The target is serine acetyltransferase from the Acinetobacter calcoaceticus/baumannii complex.

Target sequence: MFQYIKSDLYRYYGKVSILLFLKCYFLNRGFNYTVWLRLASSQGVLSKFARLILARKTFKTGIDINYKAKIGYGLYIGHGGPLIINGSATIGNNCNFSQFTTIGSLSNRAAIIED

Starting nanobody, numbered sequentially along the chain: DVQLQASGGGSVQAGGSLRLSCVASQNSDALFFVGWYRQVPGSQRERVALIVGDDTEYAGSVEGRFTISRDNAKNSIYLQMNNLKPEDSAVYYCRAYYRRSYWGQGTQVTVSS

Computed backbone of the complex, before any changes:
């Protein structure tokens, strides 16, 4: 879980530090959402709480990534605008998403985006 | 901008070992998110091993036989390949994942049966 968040932060600044985390968390809506997404997908005690927080952030931002989606390291959300990713999706490492992106599923196929 | 120089390939008999090296051109955080890939002619490159911060991941076909490591003091990443099999024969590439991907040149590994 922590390494996923660190890898996501790395995509924005090319460095990982507590100060950069706080800066990105409070100033970048995409990264802020990503932090809660990683918590919601984890097996930790806070995962259920994070799912509630994630739902509220979807309402405020238009970012809607289902916590069941399998997402690799280094997720980068550009512009912090509306974005939809289905829970059946498998997304590789180092992926960039811009606003108005939709990744759904077909009834018998999952969406797969590789590295 | 990061430049990667891979080396250490060669020919070896099945069951043997090789160690690949990849040197980064700049002392930076470029080695936080790095990996090794391999490619057999006519196929796509496949991920072999990955380091993200303190975590490592391996392809199932190489787990237990290959070890990825990093030496930040030397700006280098390594792939120790043990118990090599003929199906491990490929061109091996190192990759750094910063804002975009940076690739090293390939180094050929050939494993004879």
């Amino acid at each position: 879980m922590f390494q996923y968040i660190k890898s996501d932060l790395y995509r924005y600044y090319g460095k990982v530090s507590i100060l950069l985390f706080l800066k990105c968390y409070f100033l970048n809506r995409g990264f802020n959402y990503t932090v809660w997404l990683r918590l919601a997908s984890s097996q930790g005690v806070l995962s259920k709480f994070a799912r509630l927080i994630l739902a509220r952030k979807t309402f405020k931002t238009g970012i809607d990534i289902n916590y069941k989606a399998k997402i690799g390291y280094g997720l980068y959300i550009g512009h912090g605008g509306p974005l939809i990713i289905n829970g059946s999706a498998t997304i590789g490492n180092n992926c960039n998403f811009s606003q108005f992106t939709t990744i759904g599923s077909l009834s018998n196929r999952a969406a797969i985006i590789e590295d | 901008d990061v430049q990667l120089q891979a080396s250490g390939g060669g020919s070896v008999q099945a069951g043997g070992s090789l160690r690949l090296s990849c040197v980064a051109s700049q002392n930076s955080d470029a080695l936080f998110f790095v990996g090794w890939y391999r490619q057999v002619p006519g196929s796509q490159r496949e991920r072999v091993a990955l380091i993200v911060g303190d975590d490592t991941e391996y392809a199932g076909s190489v787990e237990g036989r290959f070890t990825i490591s990093r030496d930040n003091a030397k700006n280098s990443i390594y792939l120790q390949m043990n118990n090599l099999k003929p199906e491990d024969s490929a061109v091996y590439y190192c990759r750094a994942y910063y804002r975009r991907s940076y690739w090293g040149q390939g180094t050929q590994v050939t494993v004879s049966s």

All structures and binding outcomes here are computed predictions, not measurements.

## Design 1

With Phe32Trp, Phe33Gln, Leu50Phe and Tyr98Pro, predicted binding improves. In the binder's CDR1, Trp32 lays a larger ring against the target's Lys6, Ser7, Tyr10 and Val16, as phenylalanine did. Gln33 keeps target Tyr10 but trades Tyr73 and Asn93 for a hydrogen bond to Asn94. In CDR2, Phe50 reaches target Asn93 as well as Tyr73. In CDR3, Pro98 retains only target Tyr10, giving up Gly14 and a backbone hydrogen bond to Arg11. The larger rings may bury more surface, though no edit is isolated. All four pass into the incumbent, the best design so far.

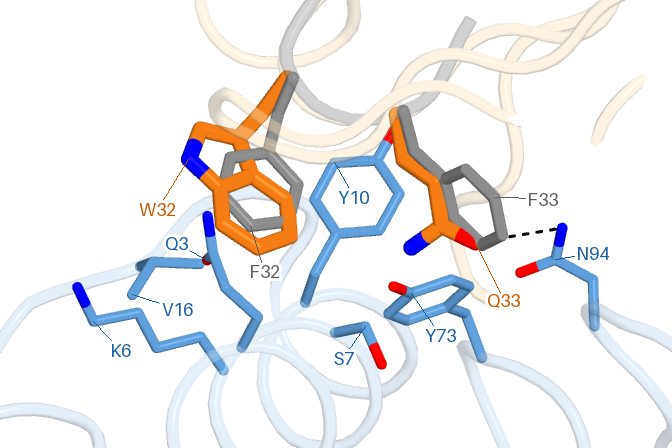
Phe32Trp and Phe33Gln, with old side chains gray, new ones orange, and target residues including Ser7, Tyr10 and Asn94 blue. Dashes in these pictures mark polar contacts in a single prediction; the text goes by what most predictions agree on, which may be fewer bonds.

## Design 2

Trp32Tyr with Asp55Thr is predicted to bind more loosely than the incumbent. The binder's Tyr32 meets the same target residues as tryptophan, but with a smaller ring. In CDR2, Thr55 hydrogen-bonds to target Gln3, forfeiting the aspartate's bond to Tyr73. Reduced coverage or that lost bond could be responsible.

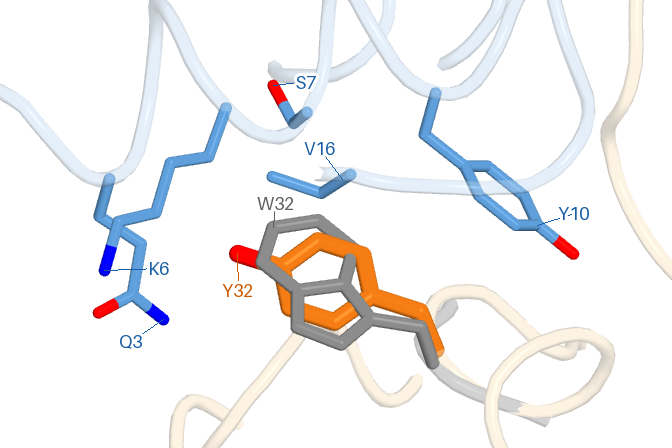
Trp32Tyr beside target Lys6, Ser7, Tyr10 and Val16.

## Design 3

The computed consequence of Phe50Gly and Arg99Ser is greatly weakened binding, with no reliable docking. In the incumbent, Phe50 rests on target Tyr73 and Asn93, while Arg99 in CDR3 pairs backbones with target Arg11 and leans on Tyr76. Glycine and serine probably lack the reach to cover either tyrosine.

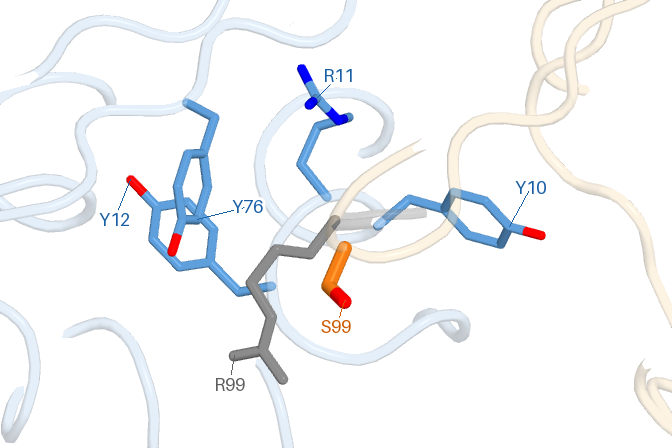
Arg99Ser near target Arg11 and Tyr76.

## Design 4

In the Gln33Pro, Asp55Thr variant, modelled recognition is far poorer, and its placement is uncertain. The incumbent's hydrogen bonds to target Asn94 and Tyr73 come from these two side chains. Thr55 still allowed docking in design 2, so suspicion falls on proline, which has no side-chain amide and may distort CDR1.

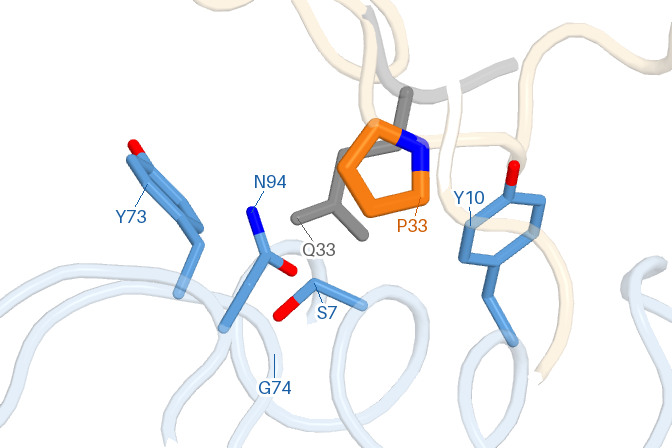
Gln33Pro, laid onto the incumbent's pose, near target Tyr10 and Asn94.

## Design 5

For Asp55Tyr with Pro98Tyr, predicted binding deteriorates. The binder's Tyr55 touches target Tyr73 but loses the hydrogen bond to it and the contact with Gln3. Tyr98 leaves target Tyr10, where proline sat, for Tyr12, Tyr13 and Gly14. The new contacts apparently do not repay those surrendered.

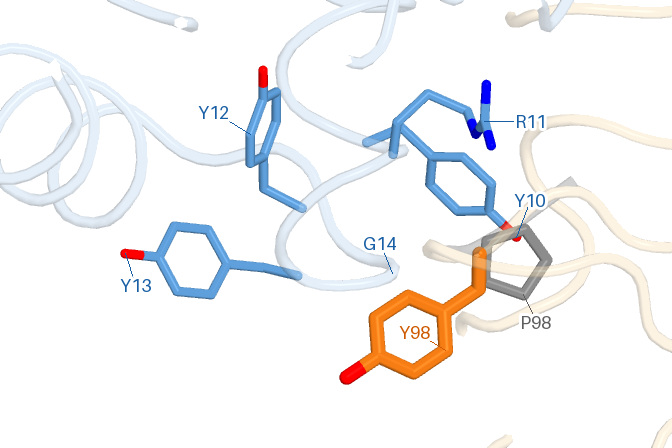
Pro98Tyr among target Tyr10, Tyr12, Tyr13 and Gly14.

## Design 6

Asp55Tyr with Tyr97Pro is expected to be much looser than the incumbent, and yields no convincing complex. The incumbent's Tyr97, in CDR3, makes backbone hydrogen bonds to target Tyr10 and Arg11 and lies against Asn94. Proline lacks a backbone NH and restricts the loop's shape. Since design 5 docked with Tyr55, proline is the likelier cause.

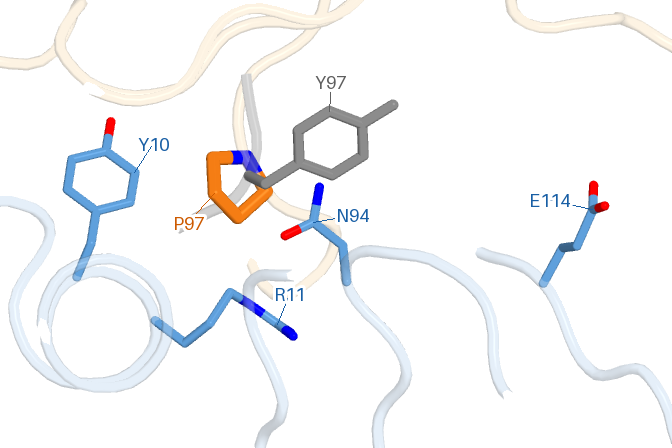
Tyr97Pro near target Tyr10, Arg11 and Asn94.

## Design 7

Asp55Gln and Arg95Ser together weaken computed binding. The binder's longer, neutral Gln55 keeps target Gln3 but drops the bond to Tyr73. Ser95, at the base of CDR3, loses arginine's faint contact with target Asp115. Binder Ala30 and Tyr97 also lose backbone bonds to target Tyr10, although Asp29 gains one, so the cost may be distributed.

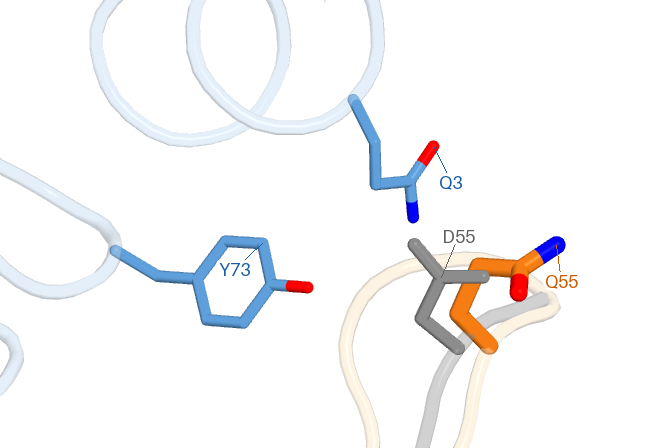
Asp55Gln beside target Gln3 and Tyr73.

## Design 8

With Trp32Asp, Glu57Thr, Arg95Asn and Pro98Trp, predicted recognition is much poorer, and no dependable arrangement emerges. Aspartate puts a small, charged group where the binder's tryptophan covered target Tyr10 and Val16, a plausible penalty. The other edits shorten the CDR2 side chain bonded to target Asn93, remove the charge near Asp115 and add bulk beside Tyr10.

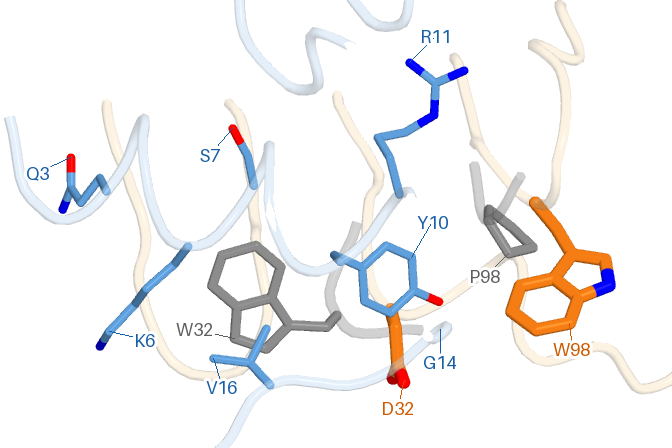
Trp32Asp and Pro98Trp near target Ser7, Tyr10, Gly14 and Val16.

## Design 9

For Asp29Ile with Val34Ala, both in CDR1, modelled binding improves. The binder's Ile29 settles against target Gly14, whereas aspartate touched Lys15. Position 34 has no steady contact before or after. Binder Ala30 now pairs backbones with Gly14, and Gln33 moves its hydrogen bond from target Asn94 to the backbone of Ser7. This suggests a better-seated loop, owing to either edit or both, and both join the incumbent.

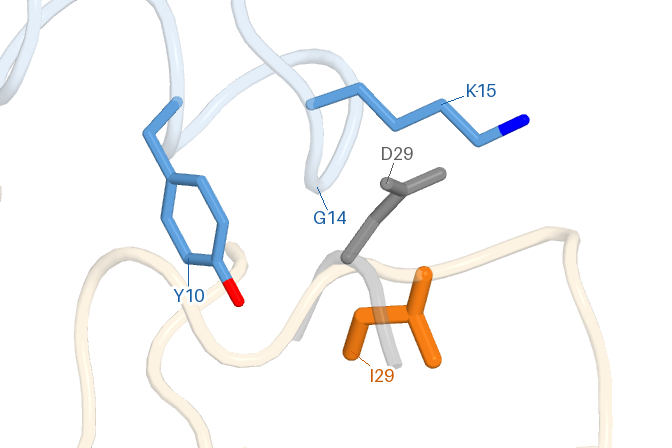
Asp29Ile beside target Tyr10, Gly14 and Lys15.

## Design 10

Ile29Leu with Leu31Asn is predicted to be far looser than the incumbent, with no trustworthy fit. Leucine branches differently from the isoleucine resting on target Gly14. The binder's Leu31 only grazes target Tyr10, so contacts explain little here; a polar asparagine may unsettle CDR1 itself.

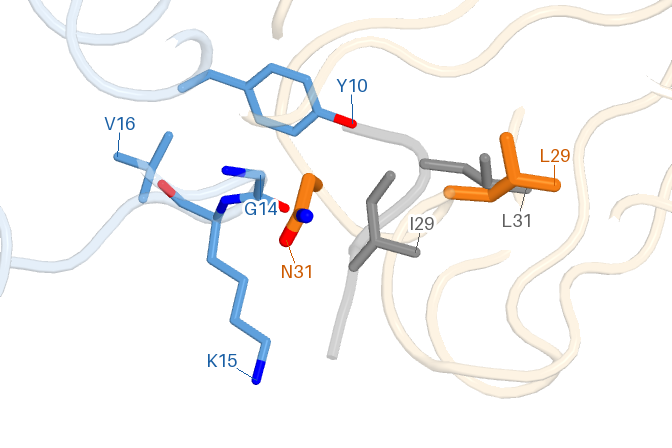
Ile29Leu and Leu31Asn, laid onto the incumbent's pose, near target Tyr10 and Gly14.

## Design 11

The expected consequence of Pro98Asp and Arg99Tyr is sharply weakened binding, without a settled orientation. The incumbent's Pro98 now touches target Tyr10 and Gly14, and both edited positions hydrogen-bond through their backbones to Arg11. Aspartate frees the backbone and adds charge to a nonpolar contact, while tyrosine may fit poorly beside target Tyr76.

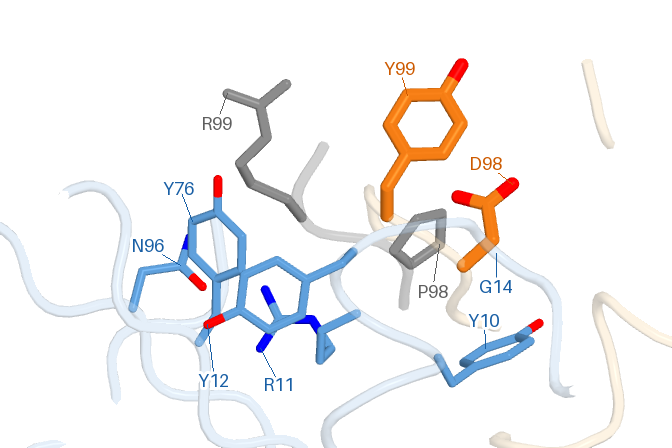
Pro98Asp and Arg99Tyr near target Tyr10, Arg11 and Tyr76.

## Design 12

In the Gln33Glu, Gly53Ala, Asp55Glu, Arg99Ile variant, computed recognition is far poorer, and the complex is ill defined. Glutamate cannot donate a hydrogen bond as the binder's glutamine presumably does to the backbone of target Ser7. Ala53 adds bulk near target Gln3, Glu55 lengthens the partner of Tyr73, and Ile99 adds branching beside Arg11. Any could contribute.

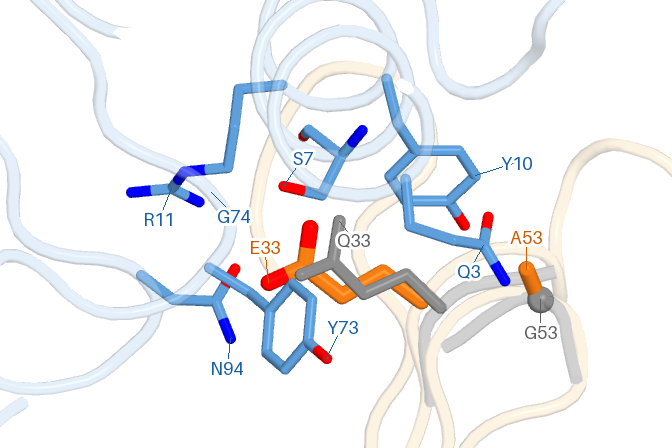
Gln33Glu and Gly53Ala, laid onto the incumbent's pose, near target Gln3, Ser7 and Tyr10.

## Design 13

With Phe50His, Asp54Leu, Glu57Met and Arg99Leu, predicted binding deteriorates steeply, leaving no credible docking. Histidine offers target Tyr73 a smaller, more polar ring, and methionine is a poor substitute for the glutamate bonded to Asn93. Leucines replace charged residues near target Gln3 and Tyr76. These effects cannot be separated.

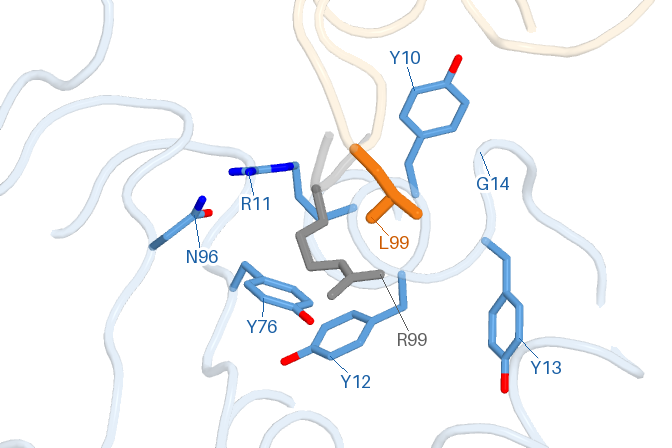
Arg99Leu near target Arg11, Tyr76 and Asn96.

## Design 14

Asn27Asp with Arg99His is predicted to bind more tightly than the incumbent. In CDR1, Asp27 retains the backbone hydrogen bond to target Lys15, whose charge it may also complement. The binder's His99 preserves the backbone pairing with target Arg11 and the contact with Tyr76, and adds packing against Arg11 and a backbone hydrogen bond to Asn96. Its compact, polar ring seems to suit this site, though the edits share the credit. Both are carried forward.

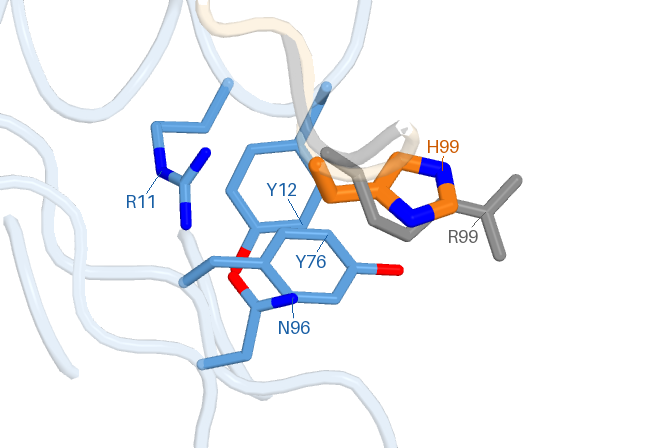
Arg99His among target Arg11, Tyr76 and Asn96.

## Design 15

Leu31Tyr and Val52Ile greatly weaken modelled binding, and the nanobody cannot be placed with confidence. The incumbent's Val52, in CDR2, touches target Tyr73 and makes a backbone hydrogen bond to Gln3, so an extra carbon might crowd it. Tyr31 might reshape CDR1, but leucine's marginal contact with target Tyr10 gives little clue.

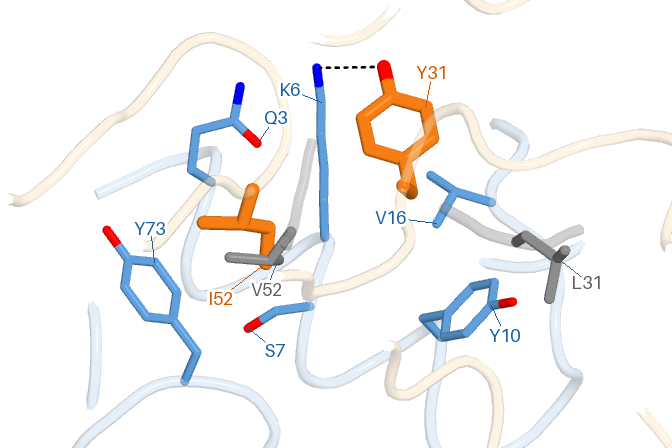
Leu31Tyr and Val52Ile near target Gln3, Tyr10 and Tyr73.

## Design 16

In the Tyr97Arg, Pro98Lys variant, expected recognition is much poorer, with no clear binding mode. Flexible cations replace the binder rings that lie on target Asn94, Tyr10 and Gly14. Both positions bond through their backbones to target Arg11, so lost rigidity and like-charge repulsion are plausible causes.

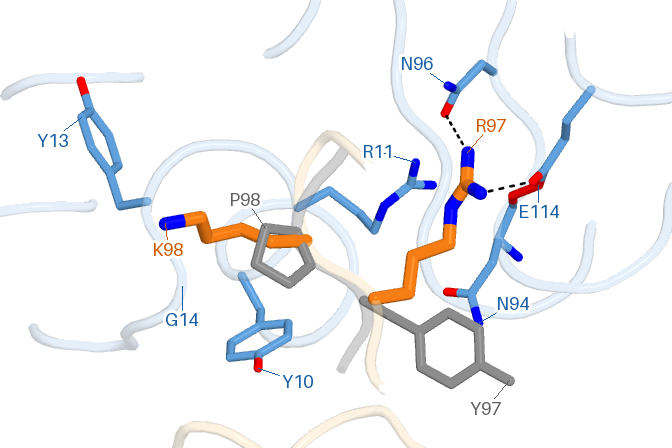
Tyr97Arg and Pro98Lys near target Tyr10, Arg11 and Asn94.

## Design 17

For Leu31Met, Arg95Leu, Tyr97Thr and Pro98Arg, predicted binding falls sharply, and the docking is unresolved. In the current incumbent, Arg95 forms a salt bridge with target Asp115, which leucine cannot make. Thr97 and Arg98 again remove the rings facing target Asn94 and Tyr10, probably obscuring any effect of Met31.

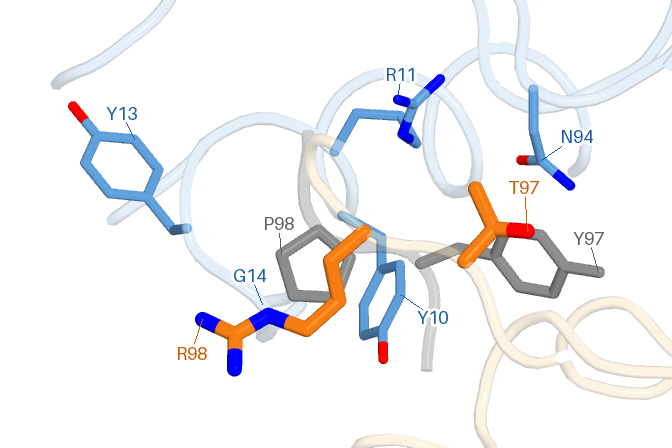
Tyr97Thr and Pro98Arg near target Tyr10, Arg11 and Asn94.

## Design 18

The combination Leu31Arg, Gly53Ala, Asp55Thr and Tyr97Lys is computed to be far looser than the incumbent, with no assured position on the target. Thr55 previously lost the bond to target Tyr73, and Lys97 replaces the ring on Asn94 with a charge near Arg11. Binder positions 31 and 53 scarcely meet the target, so any effect there may be on loop shape.

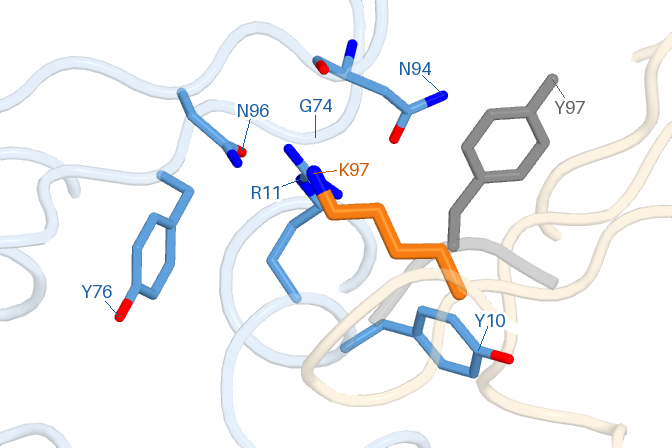
Tyr97Lys, laid onto the incumbent's pose, near target Arg11 and Asn94.

## The resulting nanobody

Design 14, which includes the edits of designs 1 and 9, is the best overall. Its predicted binding is far better than that of the start, and its modelled interface is moderately confident.

Final sequence: DVQLQASGGGSVQAGGSLRLSCVASQDSIALWQAGWYRQVPGSQRERVAFIVGDDTEYAGSVEGRFTISRDNAKNSIYLQMNNLKPEDSAVYYCRAYPHRSYWGQGTQVTVSS

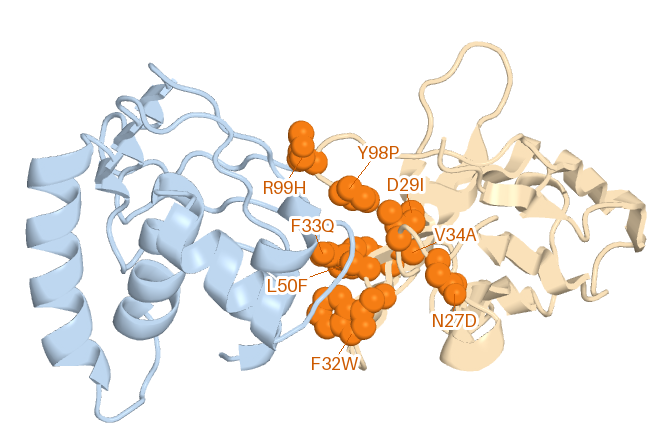
The final complex, with the target pale blue, the binder pale orange and side chains that differ from the start as orange spheres.

## What the target asks of a binder

The predictions favor a binder that surrounds target Tyr10. CDR1 contributes a large aromatic at 32, a neutral amide at 33 for the backbone of target Ser7, isoleucine at 29 against Gly14, and aspartate at 27 near Lys15. In CDR3, tyrosine at 97, proline at 98 and histidine at 99 combine ring contacts with backbone bonds to target Arg11, while arginine at 95 pairs with Asp115. In CDR2, phenylalanine at 50, valine at 52 and aspartate at 55 gather around target Tyr73, and glutamate at 57 bonds to Asn93.

The predictions disfavor proline at binder positions 33 or 97, charge at 32, 33, 97 or 98, and serine, tyrosine or branched aliphatics at 99. Every design replacing Leu31 or Asp55 also fares worse. Because edits always come in groups, these preferences remain inferences about individual positions.